Interviewer: The target is a cysteine methyltransferase: MATLPPDEFKRAVYDLTRLIPAGRVSTYGAIARCIGASGASRRVGWALNQCFGEMPPVPAHRVVNRLGLLTGAVHFPVEAPMVDQLRAEGVEVFDNQVMGFDGVFWDPWKAGEW

The starting design is an antibody Fv: VH: QVQLVQSGAEVKKPGSSVKVSCKASGYTITDDFIHWVRQAPGQGLEWMGIIDPADGDTYYNQRFKGRVTITADESTSTAYMELSSLRSEDTAVYYCARSVTPNGPLDYWGQGTLVTVSS VL: DIVMTQTPLSLSVTPGQPASISCRSSQSLLTKKGDNYLHWYLQKPGQSPQLLIYKASNRYSGVPDRFSGSGSGTDFTLKISRVEAEDVGVYYCMQSYQLTNTFGQGTKLEIK

How does it sit?

Designer: The heavy chain, HC, covers the target loop carrying Arg66 and Leu67. Its third binding loop, CDR-H3, joins the light chain, LC, along the target stretch from Glu92 to Gly103. Numbering is sequential along each chain, and residues without HC or LC are the target's. All structures and binding outcomes here are predicted, and none is measured.

Interviewer: What happens with glutamate in place of HC Thr101?

Designer: This CDR-H3 threonine rests against Asp102 and hydrogen-bonds to it. The mutant ranks far worse and cannot be placed reliably. One acid beside another may be the trouble in this loop, but there are no contacts to confirm that.

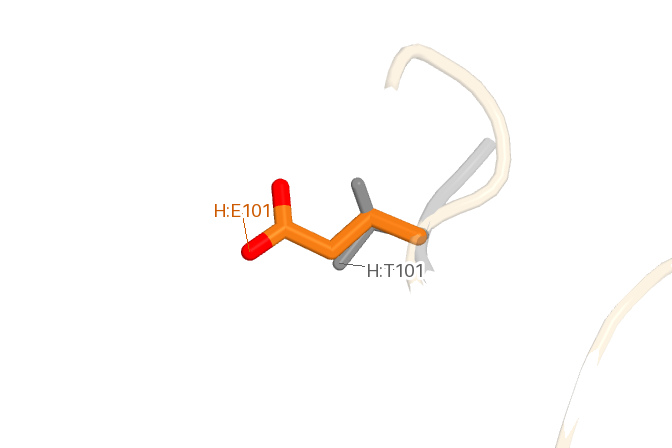
Glutamate (orange) in place of HC Thr101 (gray), with the old binder overlaid on the new pose and no target residue (otherwise blue) near enough to draw. These views use one predicted model apiece and draw its polar contacts as dashes; the discussion ignores those that don't recur across predictions.

Interviewer: And tryptophan in place of HC Asn103?

Designer: The asparagine, also in CDR-H3, touches Gly100 and hydrogen-bonds to the backbone of Phe101 and Asp102. Replacing it is a large predicted loss. Tryptophan lies against Leu67, Gly68 and Phe101, while HC Pro102 loses Phe101. Bulk apparently cannot replace those hydrogen bonds.

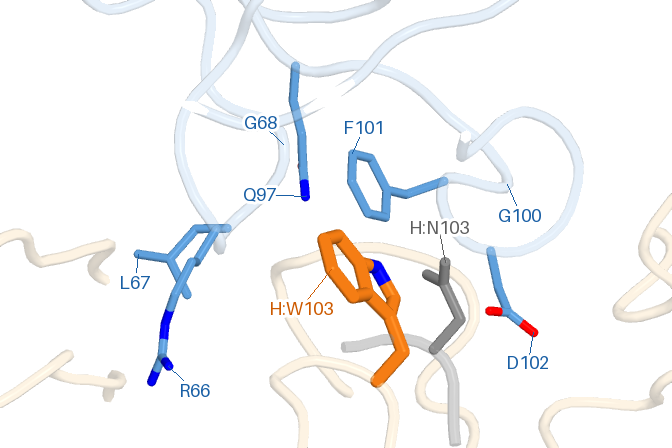
Tryptophan in place of HC Asn103, with Leu67, Gly68, Phe101 and Asp102.

Interviewer: What about lysine in place of HC Asp57?

Designer: That CDR-H2 aspartate hydrogen-bonds to Asn65. The substitution is predicted to be severely damaging, and no dependable pose emerges. A positive charge may be unwelcome near the Arg66 loop.

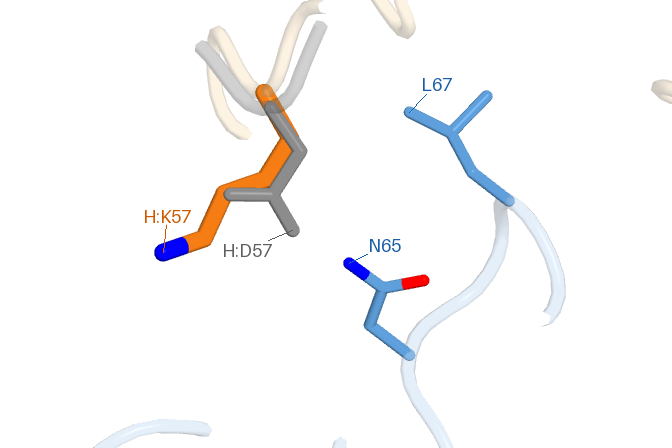
Lysine in place of HC Asp57, with Asn65 and Leu67.

Interviewer: Glutamate in place of HC Asp55?

Designer: This aspartate, in the same loop, has no consistent target partner. The mutant ranks better and becomes the incumbent, the design on which further substitutions are made. Glutamate hydrogen-bonds to Ser41 in a target helix, probably because its extra methylene supplies the reach. The HC Asp31 backbone also gains a hydrogen bond to Arg66.

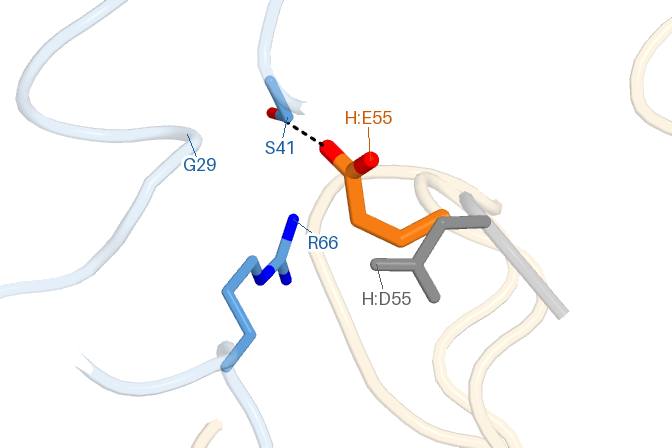
Glutamate in place of HC Asp55, with Gly29, Ser41 and Arg66.

Interviewer: How about glutamate in place of HC Thr101 together with valine in place of HC Pro102?

Designer: In the incumbent, the threonine bonds to Asp102 and the proline touches Phe101. The pair is predicted to be tolerated, with no gain, so it is not kept. Glutamate sits close to the like-charged Asp102, while valine touches Leu67 and Phe101 and makes a backbone hydrogen bond to Asp102. LC Tyr37 trades Asp102 for Gly100. Valine has the backbone NH that proline lacks, which may offset the repulsion.

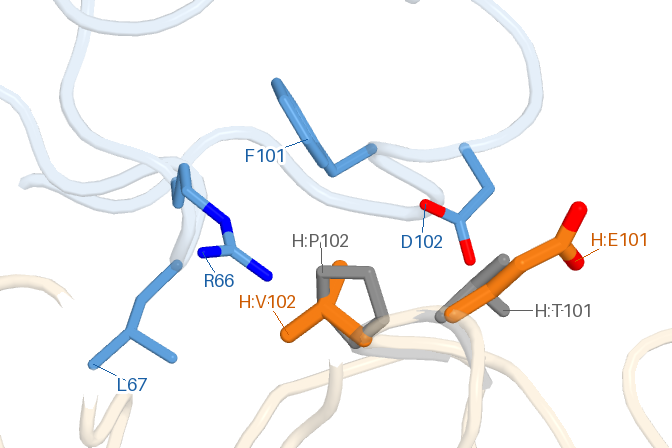
Glutamate and valine in place of HC Thr101 and HC Pro102, with Leu67, Phe101 and Asp102.

Interviewer: And glutamate in place of HC Thr101 alone, on this incumbent?

Designer: The threonine's bond to Asp102 is again given up, and the mutant ranks far worse, with no trustworthy pose. Only the valine separates it from the previous mutant, which supports the idea that valine compensates.

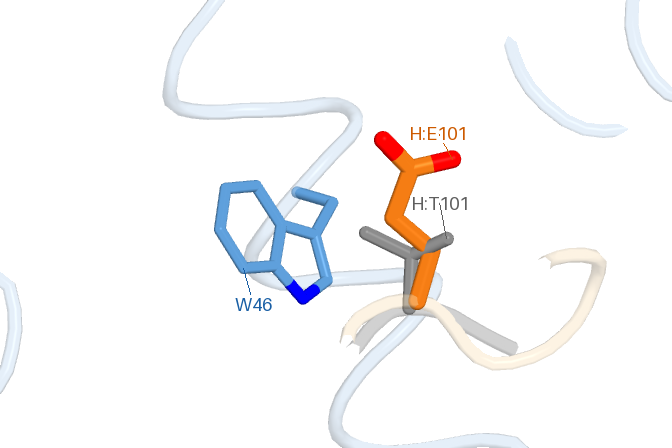
Glutamate in place of HC Thr101, with Trp46 and the old binder overlaid on the new pose.

Interviewer: What does arginine in place of HC Thr101 do?

Designer: It replaces the same small partner of Asp102, and is computed to be unfavorable. Arginine forms a salt bridge with Asp102, and HC Pro102 now touches that residue too, so the contacts do not explain the loss. Perhaps a long, flexible side chain is costly to hold here.

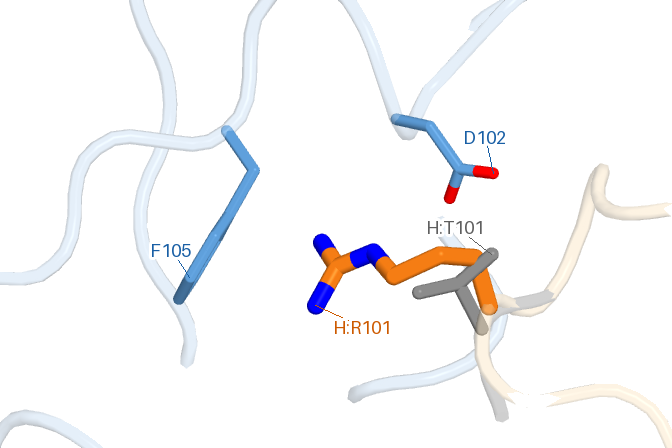
Arginine in place of HC Thr101, with Asp102 and Phe105.

Interviewer: Tyrosine in place of HC Asp31?

Designer: This CDR-H1 residue bonds to Arg66 through its backbone. The ranking is about the same, and the incumbent stays. Tyrosine keeps the bond, presumably because the side chain plays no part in it.

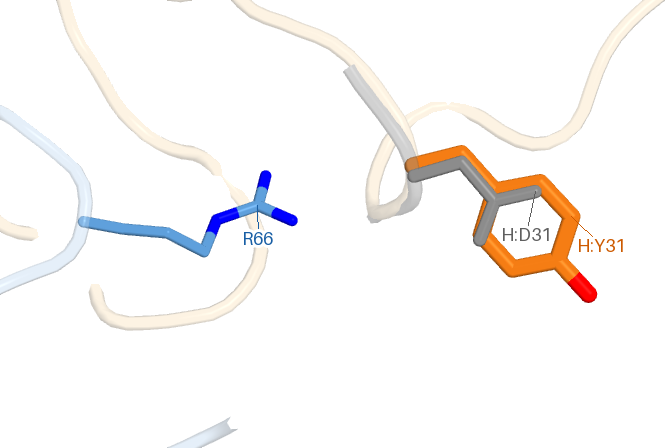
Tyrosine in place of HC Asp31, with Arg66.

Interviewer: And tyrosine in place of HC Asp52?

Designer: The aspartate, in CDR-H2, nestles against Arg66 and Leu67 and forms a salt bridge with the arginine. The predicted loss is large. Tyrosine finds no lasting contact, the binder shifts, and HC Asp31 loses its bond to Arg66. That compact charge pair likely anchors the pose.

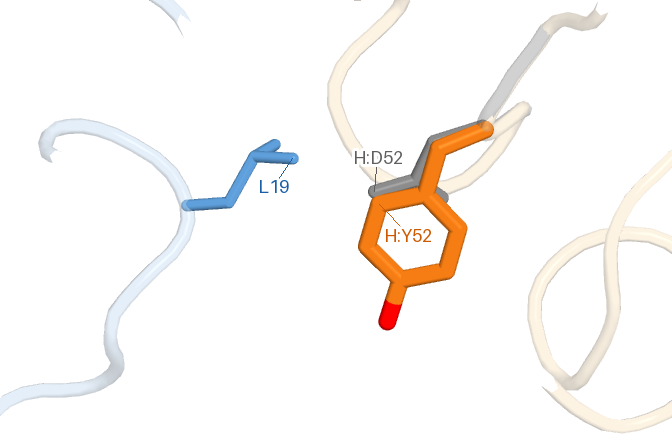
Tyrosine in place of HC Asp52, with Leu19 and the old binder overlaid on the new pose.

Interviewer: What about glutamine in place of HC Glu55, with phenylalanine in place of HC Asn103?

Designer: The glutamate bonds to Ser41, and the asparagine to the backbone of Phe101 and Asp102. This mutant ranks worse. Glutamine retains Ser41, but phenylalanine only leans on Leu67 and Phe101, and the HC Asp31 bond to Arg66 goes. Given the tryptophan result, I suspect the missing asparagine, though neither substitution is isolated.

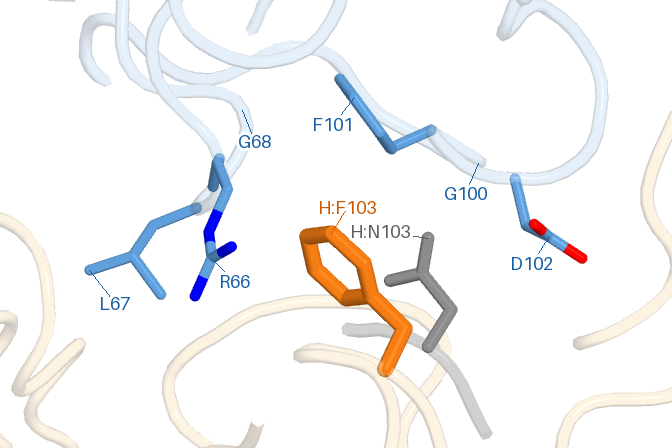
Phenylalanine in place of HC Asn103, with Leu67, Phe101 and Asp102.

Interviewer: Phenylalanine in place of HC Ile29, plus arginine in place of LC Gln27?

Designer: Each sits in its chain's first binding loop without regularly touching the target. Together they are a predicted gain, and both are carried forward. Arginine makes a salt bridge with Glu92, while phenylalanine still has no target partner. The bridge is a plausible reason, but the phenylalanine could contribute by shaping its loop.

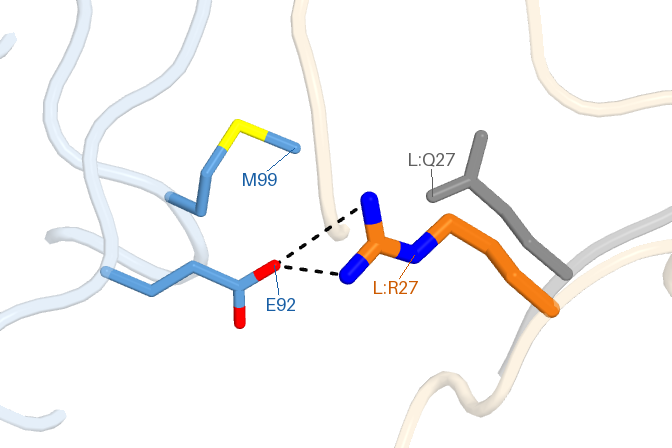
Arginine in place of LC Gln27, with Glu92 and Met99.

Interviewer: How do glutamate in place of HC Asp31 and phenylalanine in place of LC Tyr37 fare together?

Designer: The aspartate's backbone bonds to Arg66, and the CDR-L1 tyrosine lies against Asp102. The pair is computed to be neutral and is not kept. Both contacts survive, suggesting that the tyrosine hydroxyl adds little in this incumbent.

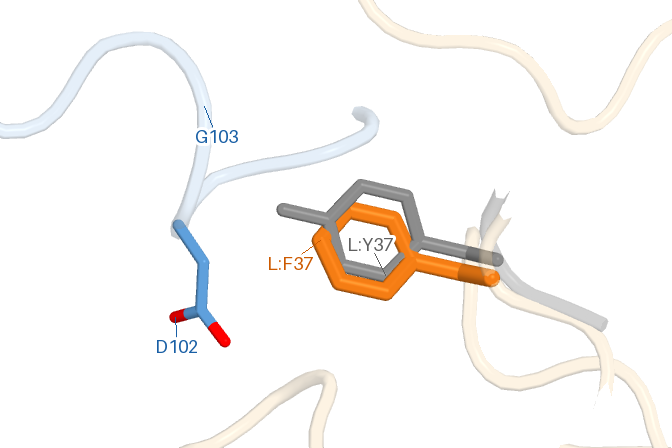
Phenylalanine in place of LC Tyr37, with Asp102 and Gly103.

Interviewer: Arginine in place of LC Lys33?

Designer: This CDR-L1 lysine touches Gly103. The mutant ranks about level, so lysine stays. Arginine offers the same contact and charge, which probably explains the tie.

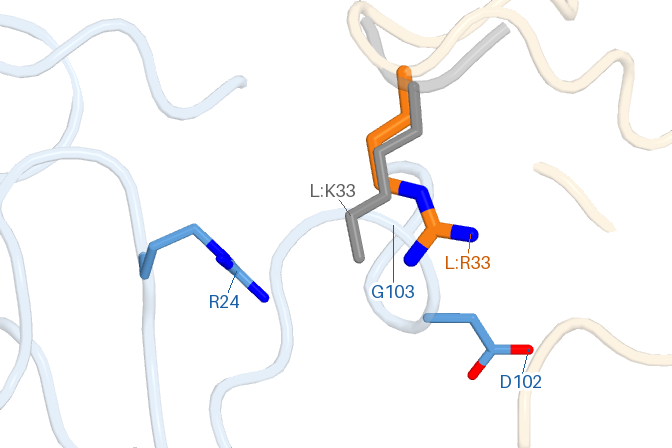
Arginine in place of LC Lys33, with Arg24, Asp102 and Gly103.

Interviewer: What about tryptophan in place of HC Phe33, with histidine in place of LC Tyr37?

Designer: The CDR-H1 phenylalanine covers Arg66 and Leu67, and the tyrosine meets Asp102. The combination is computed to be highly unfavorable. The binder moves, tryptophan meets the target's Arg33, and histidine has no stable partner. HC Thr30 loses its bond to Arg66, HC Asn103 its packing with Gly100, and LC Leu99 its packing with Gln97. The larger ring may not fit, but either substitution could be responsible.

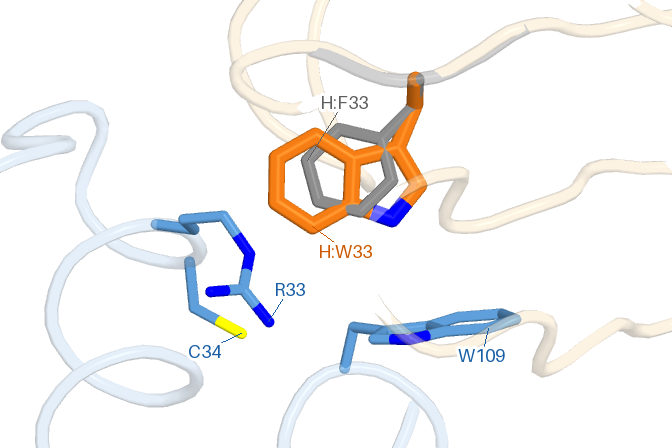
Tryptophan in place of HC Phe33, with target Arg33, Cys34 and Trp109 and the old binder overlaid on the new pose.

Interviewer: Aspartate in place of LC Thr31?

Designer: The threonine, in CDR-L1, only grazes Gly100. The substitution is predicted to be advantageous and joins the incumbent. Aspartate itself just brushes Gly103, but LC Tyr37 gains contact with Gly100 and a hydrogen bond to the Gly103 backbone. The benefit may therefore be indirect, through how the loop settles.

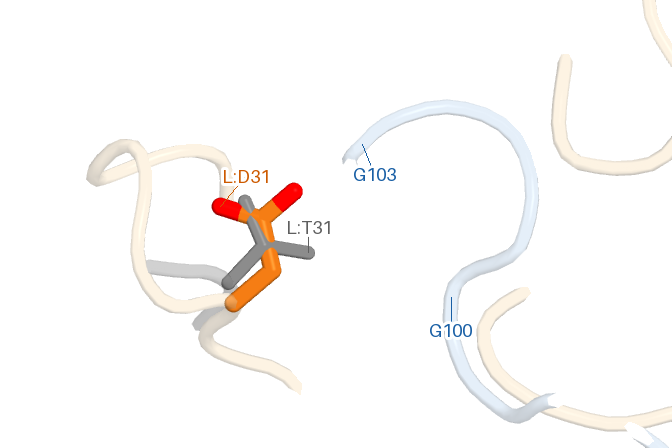
Aspartate in place of LC Thr31, with Gly100 and Gly103.

Interviewer: And phenylalanine in place of HC Glu55?

Designer: That removes the glutamate bonded to Ser41, and the mutant ranks far worse. The ring lies against Arg43, and LC Arg27 loses its bridge to Glu92. The position seems to suit a polar side chain long enough to reach Ser41, as glutamate and glutamine are.

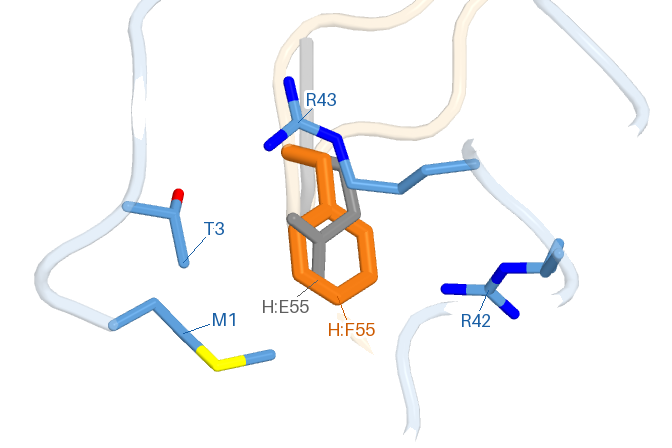
Phenylalanine in place of HC Glu55, with Arg42, Arg43 and the old binder overlaid on the new pose.

Interviewer: What does arginine in place of LC Lys33 do on this incumbent?

Designer: Here the lysine touches Gly103 and sits near the like-charged Arg24. The ranking is essentially unchanged, and lysine is retained. Arginine keeps Gly103 without the close approach to Arg24, so that repulsion is probably minor.

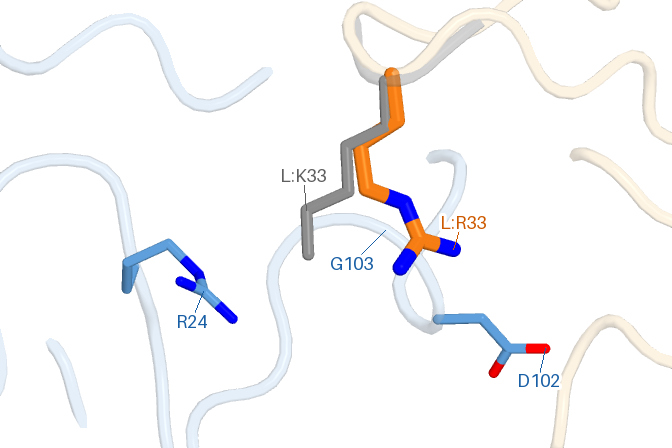
Arginine in place of LC Lys33, with Arg24, Asp102 and Gly103.

Interviewer: Which design ranks best overall?

Designer: The one with phenylalanine in place of HC Ile29, glutamate in place of HC Asp55, arginine in place of LC Gln27 and aspartate in place of LC Thr31. It ranks far better than the start, and its interface is predicted with confidence.

Its sequence is: VH: QVQLVQSGAEVKKPGSSVKVSCKASGYTFTDDFIHWVRQAPGQGLEWMGIIDPAEGDTYYNQRFKGRVTITADESTSTAYMELSSLRSEDTAVYYCARSVTPNGPLDYWGQGTLVTVSS VL: DIVMTQTPLSLSVTPGQPASISCRSSRSLLDKKGDNYLHWYLQKPGQSPQLLIYKASNRYSGVPDRFSGSGSGTDFTLKISRVEAEDVGVYYCMQSYQLTNTFGQGTKLEIK

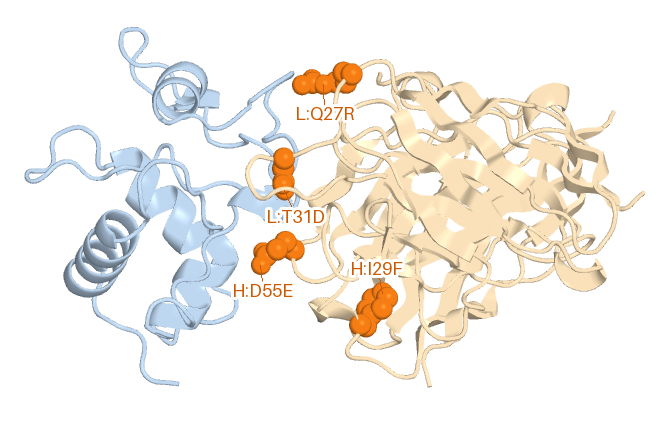
The whole final complex, with the target pale blue, the binder pale orange and side chains that differ from the start as orange spheres.

Interviewer: So what does this target want from a binder?

Designer: Around Arg66 and Leu67, the predictions favor acids flanked by hydrophobic side chains. HC Asp52 pairs with Arg66, HC Asp57 lies by Asn65 and HC Glu55 reaches Ser41, while HC Phe33 and HC Ile50 cover Leu67 and HC Tyr59 covers Leu69.

From Gly100 to Gly103, they favor hydrogen bonds from the small, polar HC Thr101 and HC Asn103, supported by an aromatic ring at LC Tyr37 and by aspartate at LC position 31. At Glu92 they favor the design that puts LC Arg27 alongside LC Tyr97, though that gain is shared with HC Phe29.

HC Asp31 and LC Lys33 tolerate the replacements tried. The predictions disfavor aromatic rings at HC positions 52, 55 and 103, lysine at HC position 57, and a long charged side chain introduced alone at HC position 101, even one that forms a salt bridge.